Researcher: The target is L-alanyl-D-glutamate peptidase from Priestia: MSGLSLDKLLKKAENKLQNVHEIVQEKSYELIRQAYKESIFVVITEGFRSIEQQHKLYSKGRATPGSIVTNAKGGYSYHNYGLAFDIALLDDNGEVDWTIDRRWKKAGEIGKRIGLEWGGDWTSLKDYPHFQYTFGLSLSELRSGKKPEKQTEKASRVLIEYGGRGNHVQLIQRMLIHLGYSLSGGADGIFGSSTLKAVKAFQQALYLQVDGIVGPKTLEKLYRNFNKTMF

The starting minibinder is: SLSPLEKAERTLVRLRAAERAGDVDRIPPFLVRAIEDLAALKAAARGDPELEREYRRVKRQVKDAFYRIMKKHLL

Co-folded model of the target and the binder:
């Protein structure tokens, strides 16, 4: 019971989130808070993992004894750049419960609504504990030394479409909501099926190509209509 | 606690600082916050001529920031 208080869960997370990007830390805290409202008790089990630690983890079941626990060499995990964290769920007694059930799916859904990518959605190597927020950067870009702040401006000028995530998606969603389009997740920064439907409806209403993609022409029309009604 | 006007003005200060620094990750969430703060300020200004004047000033500043951001970063 005492281990299940929200304050204790947040305090435990603080210790595990050292060297995790500040925006990713905030998203992990929000995941803990929102899951707690659903009686889902999230603990952070790992955040930042150095390249050296990733090499050691990769060698298990290969060059060193143990089970294979990752297919990512050092430098090939978002954990190595502070852009990922892993969770566990506690049962009602405050003990870690690794049983994959509806609580894990709900935690994943909450994380996605907050703007996180969830490893439980991966098709070939599912990783139910894993969440990440990549800022639109690939592992190749990160390995070359690129950092989130410097790359977001270029990403914001690229097409915004289904499966997109981030702050620029949230801004577009806020504009759509203002214009009267219904979004089941609100302005959550996740370009899902409800955002796709809203973008297509907007495109049809404005005589644009109805492709569900927010490119330069759709973005300009969205801005101008938002501006006329907001200001 | 901050008043609706103080919240809106603080968000504008932060947004302008992010613009000057080229901190592109901070610009969209501060803009979303500015839109929300403006709505709250509008509601608080109802029936208050002095606060209505401040609302109109803040609205113009948010509009101008939004235009600059869209021209520079998204359009």
């Amino acid at each position: 019971m005492s281990g299940l208080s929200l304050d204790k869960l947040l305090k435990k997370a603080e210790n595990k989130l050292q060297n995790v990007h500040e925006i990713v830390q905030e998203k992990s805290y929000e995941l803990i808070r929102q899951a707690y409202k659903e009686s889902i008790f999230v603990v952070i089990t790992e955040g930042f993992r150095s390249i050296e630690q990733q090499h050691k983890l990769y060698s298990k079941g290969r060059a060193t004894p143990g089970s294979i626990v990752t297919n990512a060499k050092g430098g090939y995990s978002y954990h190595n750049y502070g852009l990922a964290f892993d969770i566990a769920l506690l049962d009602d007694n405050g003990e870690v419960d690794w049983t994959i059930d509806r609580r894990w799916k709900k935690a994943g859904e909450i994380g996605k609504r907050i703007g996180l990518e969830w490893g439980g959605d991966w098709t070939s190597l599912k990783d139910y504990p894993h969440f990440q927020y990549t800022f639109g950067l690939s592992l190749s870009e990160l390995r070359s030394g690129k950092k989130p702040e410097k790359q977001t401006e270029k990403a914001s000028r690229v097409l915004i479409e289904y499966g997109g995530r981030g702050n620029h998606v949230q801004l577009i969603q806020r504009m759509l909501i203002h214009l009267g389009y219904s979004l089941s997740g609100g302005a959550d920064g996740i370009f899902g099926s409800s955002t796709l439907k809203a973008v297509k409806a907007f495109q049809q209403a404005l005589y644009l190509q109805v492709d569900g993609i927010v490119g330069p022409k759709t973005l300009e029309k969205l801005y101008r209509n938002f501006n006329k009604t907001m200001f | 606690s901050l008043s609706p006007l103080e919240k809106a003005e603080r968000t504008l200060v932060r947004l302008r600082a992010a613009e000057r620094a080229g901190d592109v990750d901070r610009i969209p969430p501060f803009l979303v916050r500015a839109i929300e703060d403006l709505a709250a300020l509008k509601a608080a200004a109802r029936g208050d001529p002095e606060l209505e004047r401040e609302y109109r000033r803040v609205k113009r500043q948010v509009k101008d920031a939004f235009y600059r951001i869209m021209k520079k970063h998204l359009l």

Where does it sit?

Modeller: Its second helix lies against the target's Asn167, Leu171 and Arg174, while its third helix and tail cover a largely hydrophobic patch including Met175, Leu219, Tyr223, Phe226 and Phe231. All structures and binding effects here are computed estimates, untested by experiment. Residues numbered above 75 are the target's; the rest are the binder's unless stated. Each step mutates the incumbent, the best design so far, and is compared with it.

Researcher: Hypothetically, would Pro28→Val make binding worse or better?

Modeller: Better, by prediction, so it joins the incumbent. In helix 2, proline touches only Asn167; valine also reaches Gln170 and Leu171, and the binder shifts, bringing Leu75 against Tyr223. The broader nonpolar contact probably helps.

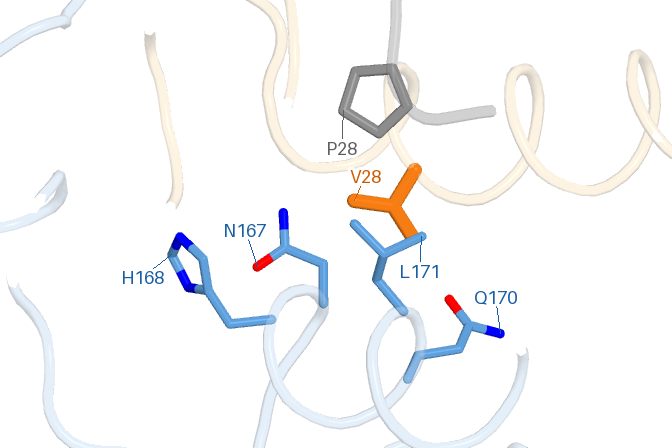
Pro28→Val near Asn167, Gln170 and Leu171, with the old side chain gray, the new one orange and target residues blue. Only one of the repeated predictions is pictured each time, with dashes for its possible hydrogen bonds; the discussion ignores those that don't recur across predictions.

Researcher: Briefly, how does Met70→Ile change binding?

Modeller: It erodes predicted binding, so methionine stays. From helix 3, methionine spans Met175, Leu219 and Tyr223. Isoleucine keeps only Tyr223, which Leu75 loses as the binder moves. The shorter, branched side chain seems to lack the reach.

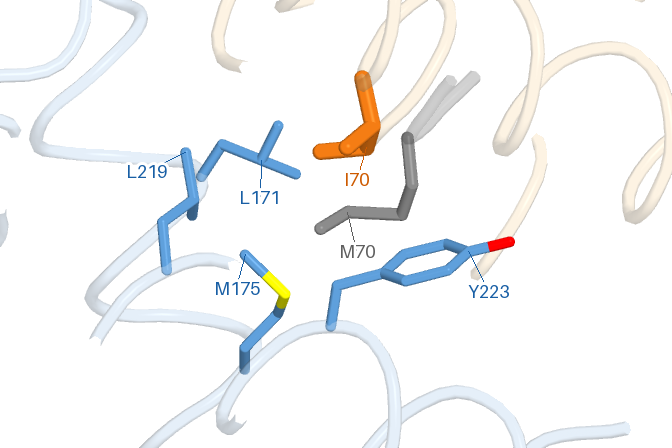
Met70→Ile near Met175, Leu219 and Tyr223.

Researcher: What's the likely effect of Gly22→Tyr?

Modeller: Likely no real change in modelled binding. This loop glycine has no stable partner, whereas tyrosine meets the target's Glu26 and Tyr29. Helix 2 gains contacts in the altered pose, but Ile35 leaves Met230. The extra contacts bring no net benefit, and glycine stays.

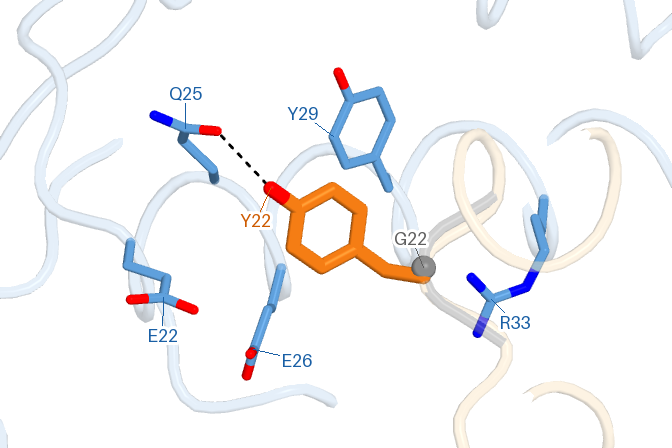
Gly22→Tyr near the target's Glu26 and Tyr29, with the old binder overlaid on the new pose.

Researcher: Would Val32→Glu be a step backward?

Modeller: Yes, predicted binding worsens. On helix 2, glutamate keeps valine's contact with Arg174 and adds a salt bridge, but the binder moves and Leu75 loses Tyr223. The charge pair may not repay the cost of drawing a carboxylate out of water.

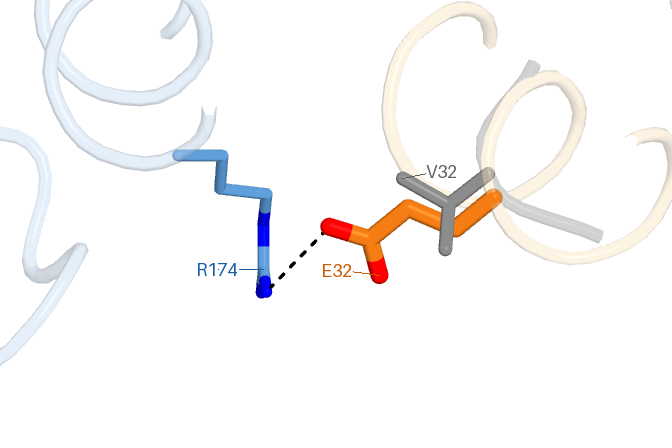
Val32→Glu near Arg174, with the old binder overlaid on the new pose.

Researcher: Is Leu74→Ala worth synthesizing for tighter binding?

Modeller: No, it is predicted to bind far worse. Leu74, ending helix 3, rests against His168 and Leu171. The alanine variant cannot be placed reliably, so its contacts are unknown, but a methyl group plausibly leaves a hydrophobic gap.

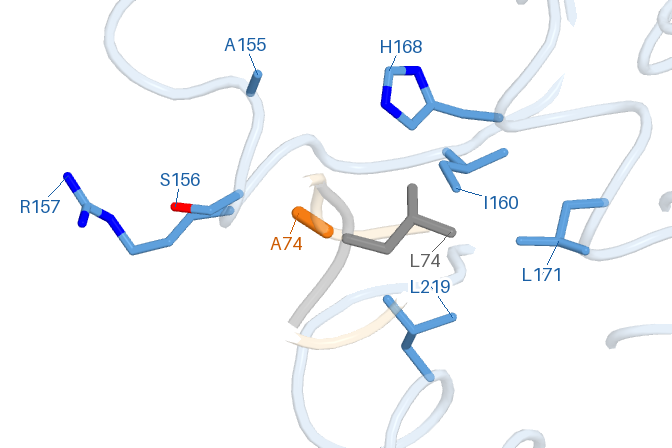
Leu74→Ala near His168, Leu171 and Leu219, with the variant overlaid on the earlier pose.

Researcher: Would Tyr67→Ile make binding worse or better?

Modeller: Far better, by prediction, and it is carried forward. Tyrosine on helix 3 only grazes Tyr223; isoleucine settles against both Tyr223 and Asn227. Val28 gains His168, Val32 gains Gln170, and Ile35 trades Met230 for Arg174. Removing the bulky ring may let both helices seat better.

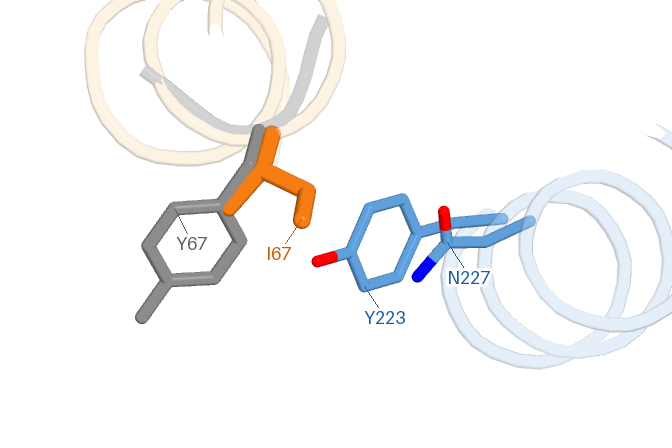
Tyr67→Ile near Tyr223 and Asn227, with the old binder overlaid on the new pose.

Researcher: How does Lys59→Arg change binding?

Modeller: It leaves computed binding as is, so lysine stays. Both lie against Phe231 from helix 3, and their long, positively charged side chains appear interchangeable here.

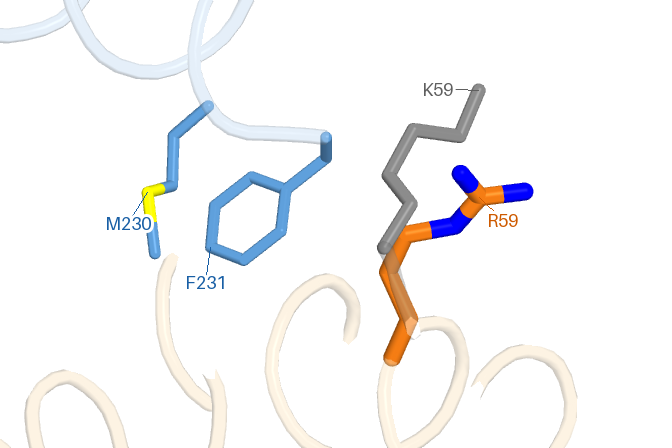
Lys59→Arg near Met230 and Phe231.

Researcher: What should I expect from Glu36→Ala?

Modeller: No real change in predicted binding, so glutamate stays. Its salt bridge from helix 2 to Arg174 disappears, and alanine hardly reaches that residue. Ile35 also loses Arg174, while Met70 gains Met175. The bridge seems dispensable, perhaps because water competes for both charges.

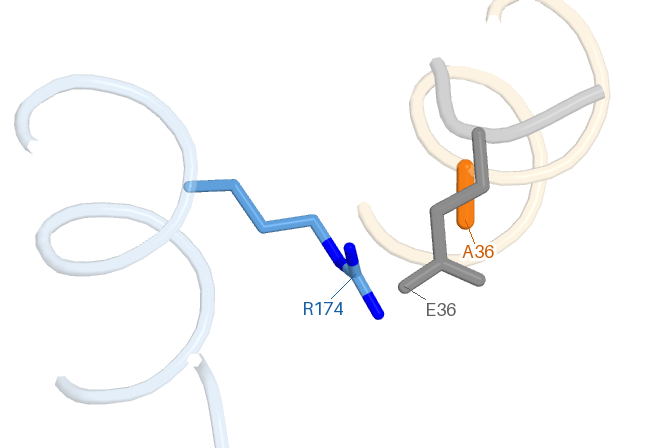
Glu36→Ala near Arg174.

Researcher: Would Val32→Ala set the binder back?

Modeller: Yes, modelled binding worsens. Valine now presses against Gln170 and Leu171, whereas alanine merely brushes them and Arg174. The binder shifts, and Ile35 loses Arg174. Alanine is probably too small to fill this space.

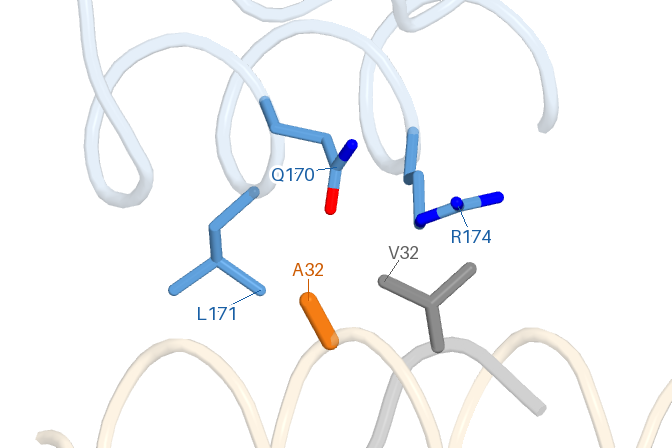
Val32→Ala near Gln170, Leu171 and Arg174.

Researcher: Is Lys63→Arg worth making for tighter binding?

Modeller: Probably not; predicted binding looks unchanged, and lysine stays. Although the pose moves, either side chain on helix 3 leans on Phe231, presumably through its flexible hydrocarbon stem.

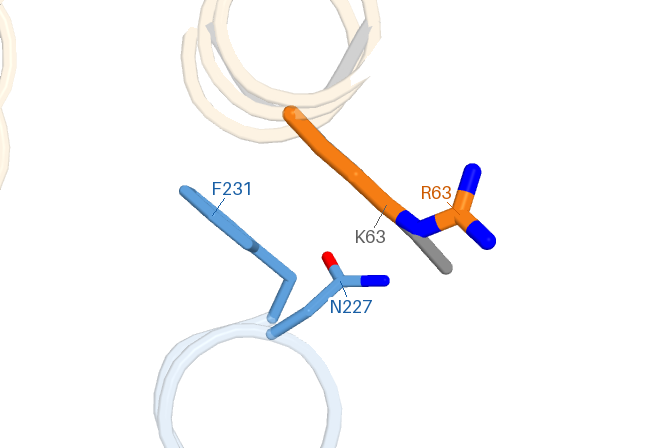
Lys63→Arg near Asn227 and Phe231, with the old binder overlaid on the new pose.

Researcher: Hypothetically, would Ala21→Glu hurt or help?

Modeller: Neither, by prediction, so alanine stays. Neither residue makes lasting contact with the target from this spot on helix 1, which probably explains the indifference.

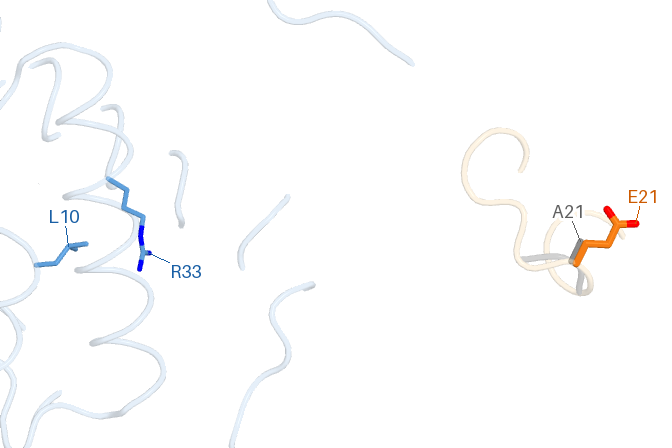
Ala21→Glu with the target's Leu10 and Arg33.

Researcher: What does Leu75→Glu do?

Modeller: It sharply erodes predicted binding. The tail leucine covers Leu219 and Tyr223; glutamate leaves them and only skims Thr152 and Glu153. The interface rearranges, with Leu74 moving from His168 to Leu219 and Glu220, and Val32 from Gln170 to Arg174. The hydrophobic patch apparently accommodates a carboxylate poorly.

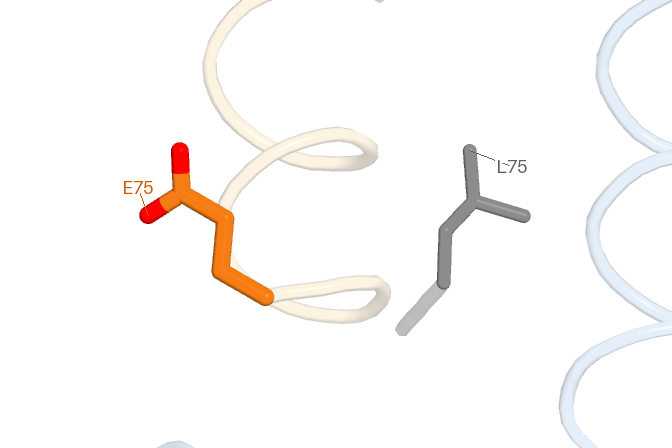
Leu75→Glu, with the old binder overlaid on the new pose and no target residue close enough to draw.

Researcher: What's the likely effect of Val32→Leu?

Modeller: Likely no real change in computed binding, so valine stays. Leucine keeps Gln170 and Leu171 and adds Arg174, but Val28 loses His168 and Leu31 loses Leu171. Taken with alanine and glutamate, this suggests the position needs a nonpolar side chain of at least valine's size.

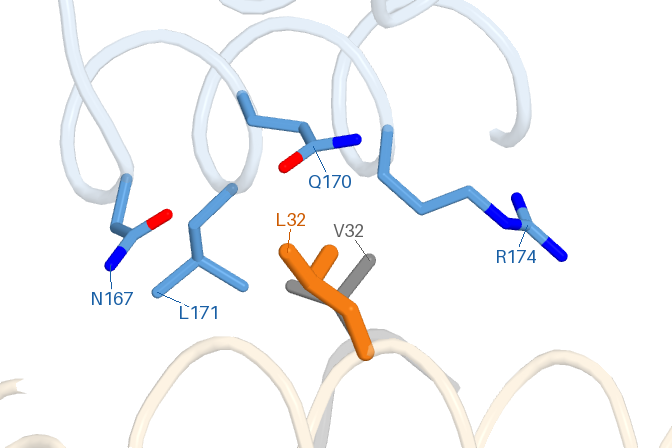
Val32→Leu near Gln170, Leu171 and Arg174.

Researcher: Would Pro29→Gly be a step backward?

Modeller: No, a predicted step forward, and it enters the incumbent. Glycine gives up most of proline's contact with Asn167, and Ile35 loses Arg174, but Asp25 now hydrogen-bonds to Asn167, including through the backbone. Removing the rigid ring may let the start of helix 2 adjust to this polar partner.

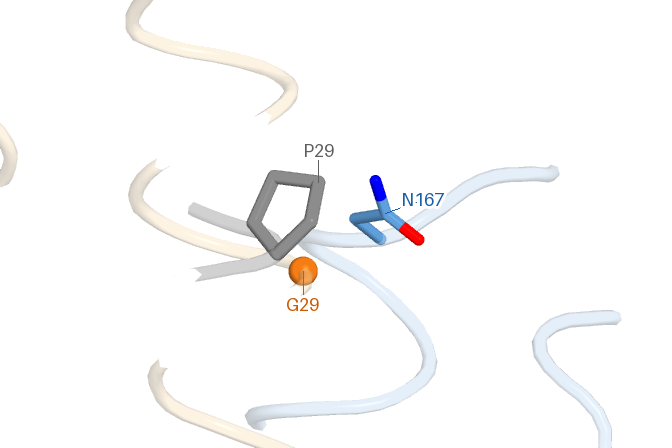
Pro29→Gly near Asn167.

Researcher: Is Lys63→Phe worth synthesizing?

Modeller: No, it is expected to bind worse. Phenylalanine meets Phe231 as lysine does, but Leu38 loses that residue and Ile67 swaps Asn227 for Tyr223. Since arginine is tolerated, the rigid ring may disturb neighbours that a flexible chain accommodates.

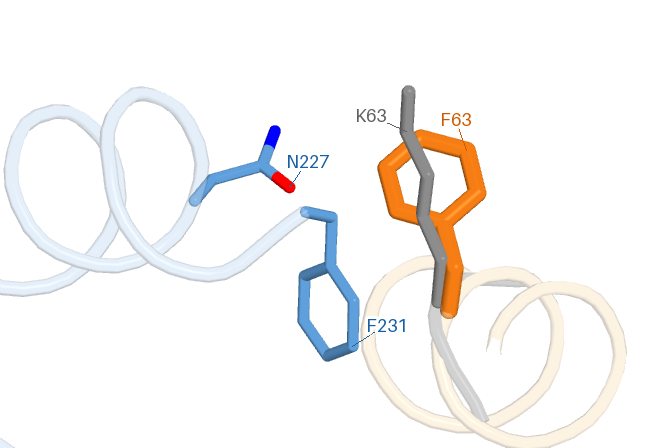
Lys63→Phe near Asn227 and Phe231.

Researcher: Would Met70→Phe make binding worse or better?

Modeller: Neither, by prediction, so methionine stays. Phenylalanine retains Leu219 and Tyr223 and adds Leu171 and Met175. Unlike isoleucine, it seems long enough to span the patch, though the contacts don't explain why wider coverage earns nothing.

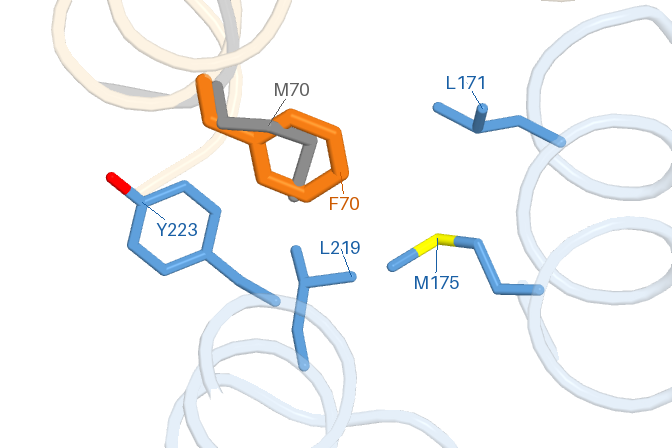
Met70→Phe near Leu171, Met175, Leu219 and Tyr223, with the old binder overlaid on the new pose.

Researcher: How does Ile67→Thr change binding?

Modeller: It leaves modelled binding as is, and isoleucine stays. Isoleucine rests on Asn227, while threonine only grazes it and Tyr223. Both are compact and branched, suggesting that the earlier gain here owes more to shedding tyrosine than to isoleucine's own packing.

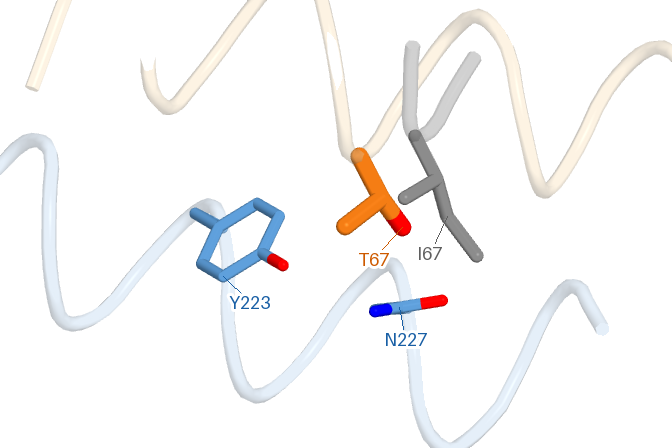
Ile67→Thr near Tyr223 and Asn227.

Researcher: What's the likely effect of Ile35→Asp?

Modeller: A large loss in predicted binding. Isoleucine on helix 2 sits against Phe226. Aspartate instead forms a salt bridge with Arg174 and a hydrogen bond with His178, while Leu31 loses Leu171, Leu38 loses Phe231, and Glu36 loses its salt bridge. The new polar bonds apparently cannot replace the hydrophobic packing.

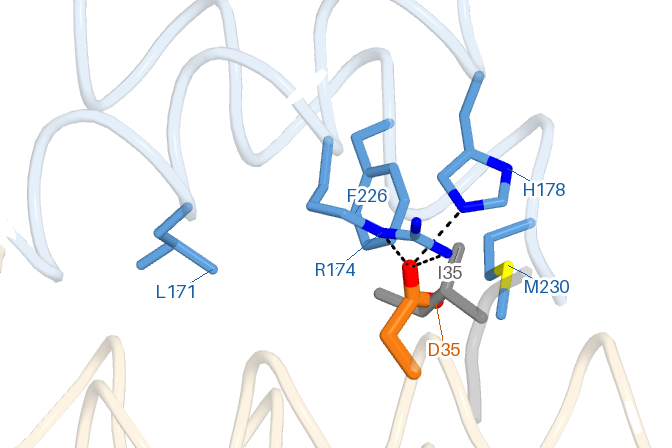
Ile35→Asp near Arg174, His178 and Phe226.

Researcher: Which design comes out best overall?

Modeller: The one carrying Pro28→Val, Pro29→Gly and Tyr67→Ile, predicted to bind far better than the start: SLSPLEKAERTLVRLRAAERAGDVDRIVGFLVRAIEDLAALKAAARGDPELEREYRRVKRQVKDAFIRIMKKHLL

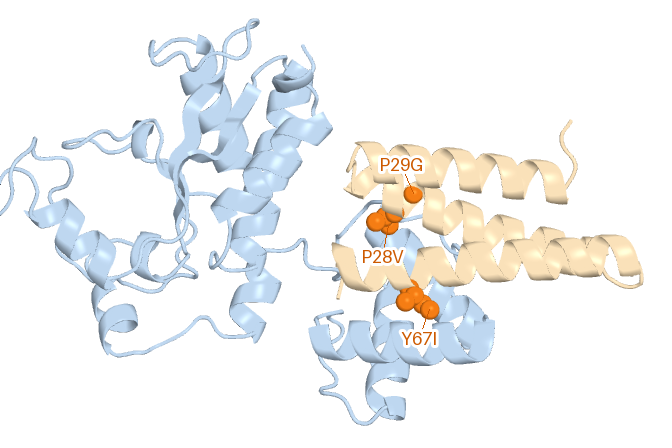
The final complex, with the target pale blue, the binder pale orange and side chains that differ from the start as orange spheres.

Researcher: What does this target want from a binder?

Modeller: The predictions favor hydrophobic coverage above all: Ile35 on Phe226, Leu74 near His168 and Leu171, and Leu75 on Leu219 and Tyr223. Phe66 also lies across the target's aromatic patch, though no step tests it. They favor valine at 28, valine or leucine at 32, methionine or phenylalanine at 70, a compact residue at 67, and lysine or arginine at 59 and 63 beside Phe231. Glycine is preferred to proline at 29, perhaps because it lets Asp25 bond to Asn167.

They argue against acidic residues at 32, 35 and 75, alanine at 32 or 74, isoleucine at 70, phenylalanine at 63 and tyrosine at 67. At both 32 and 35, trading a nonpolar side chain for a salt bridge to Arg174 lowers predicted binding.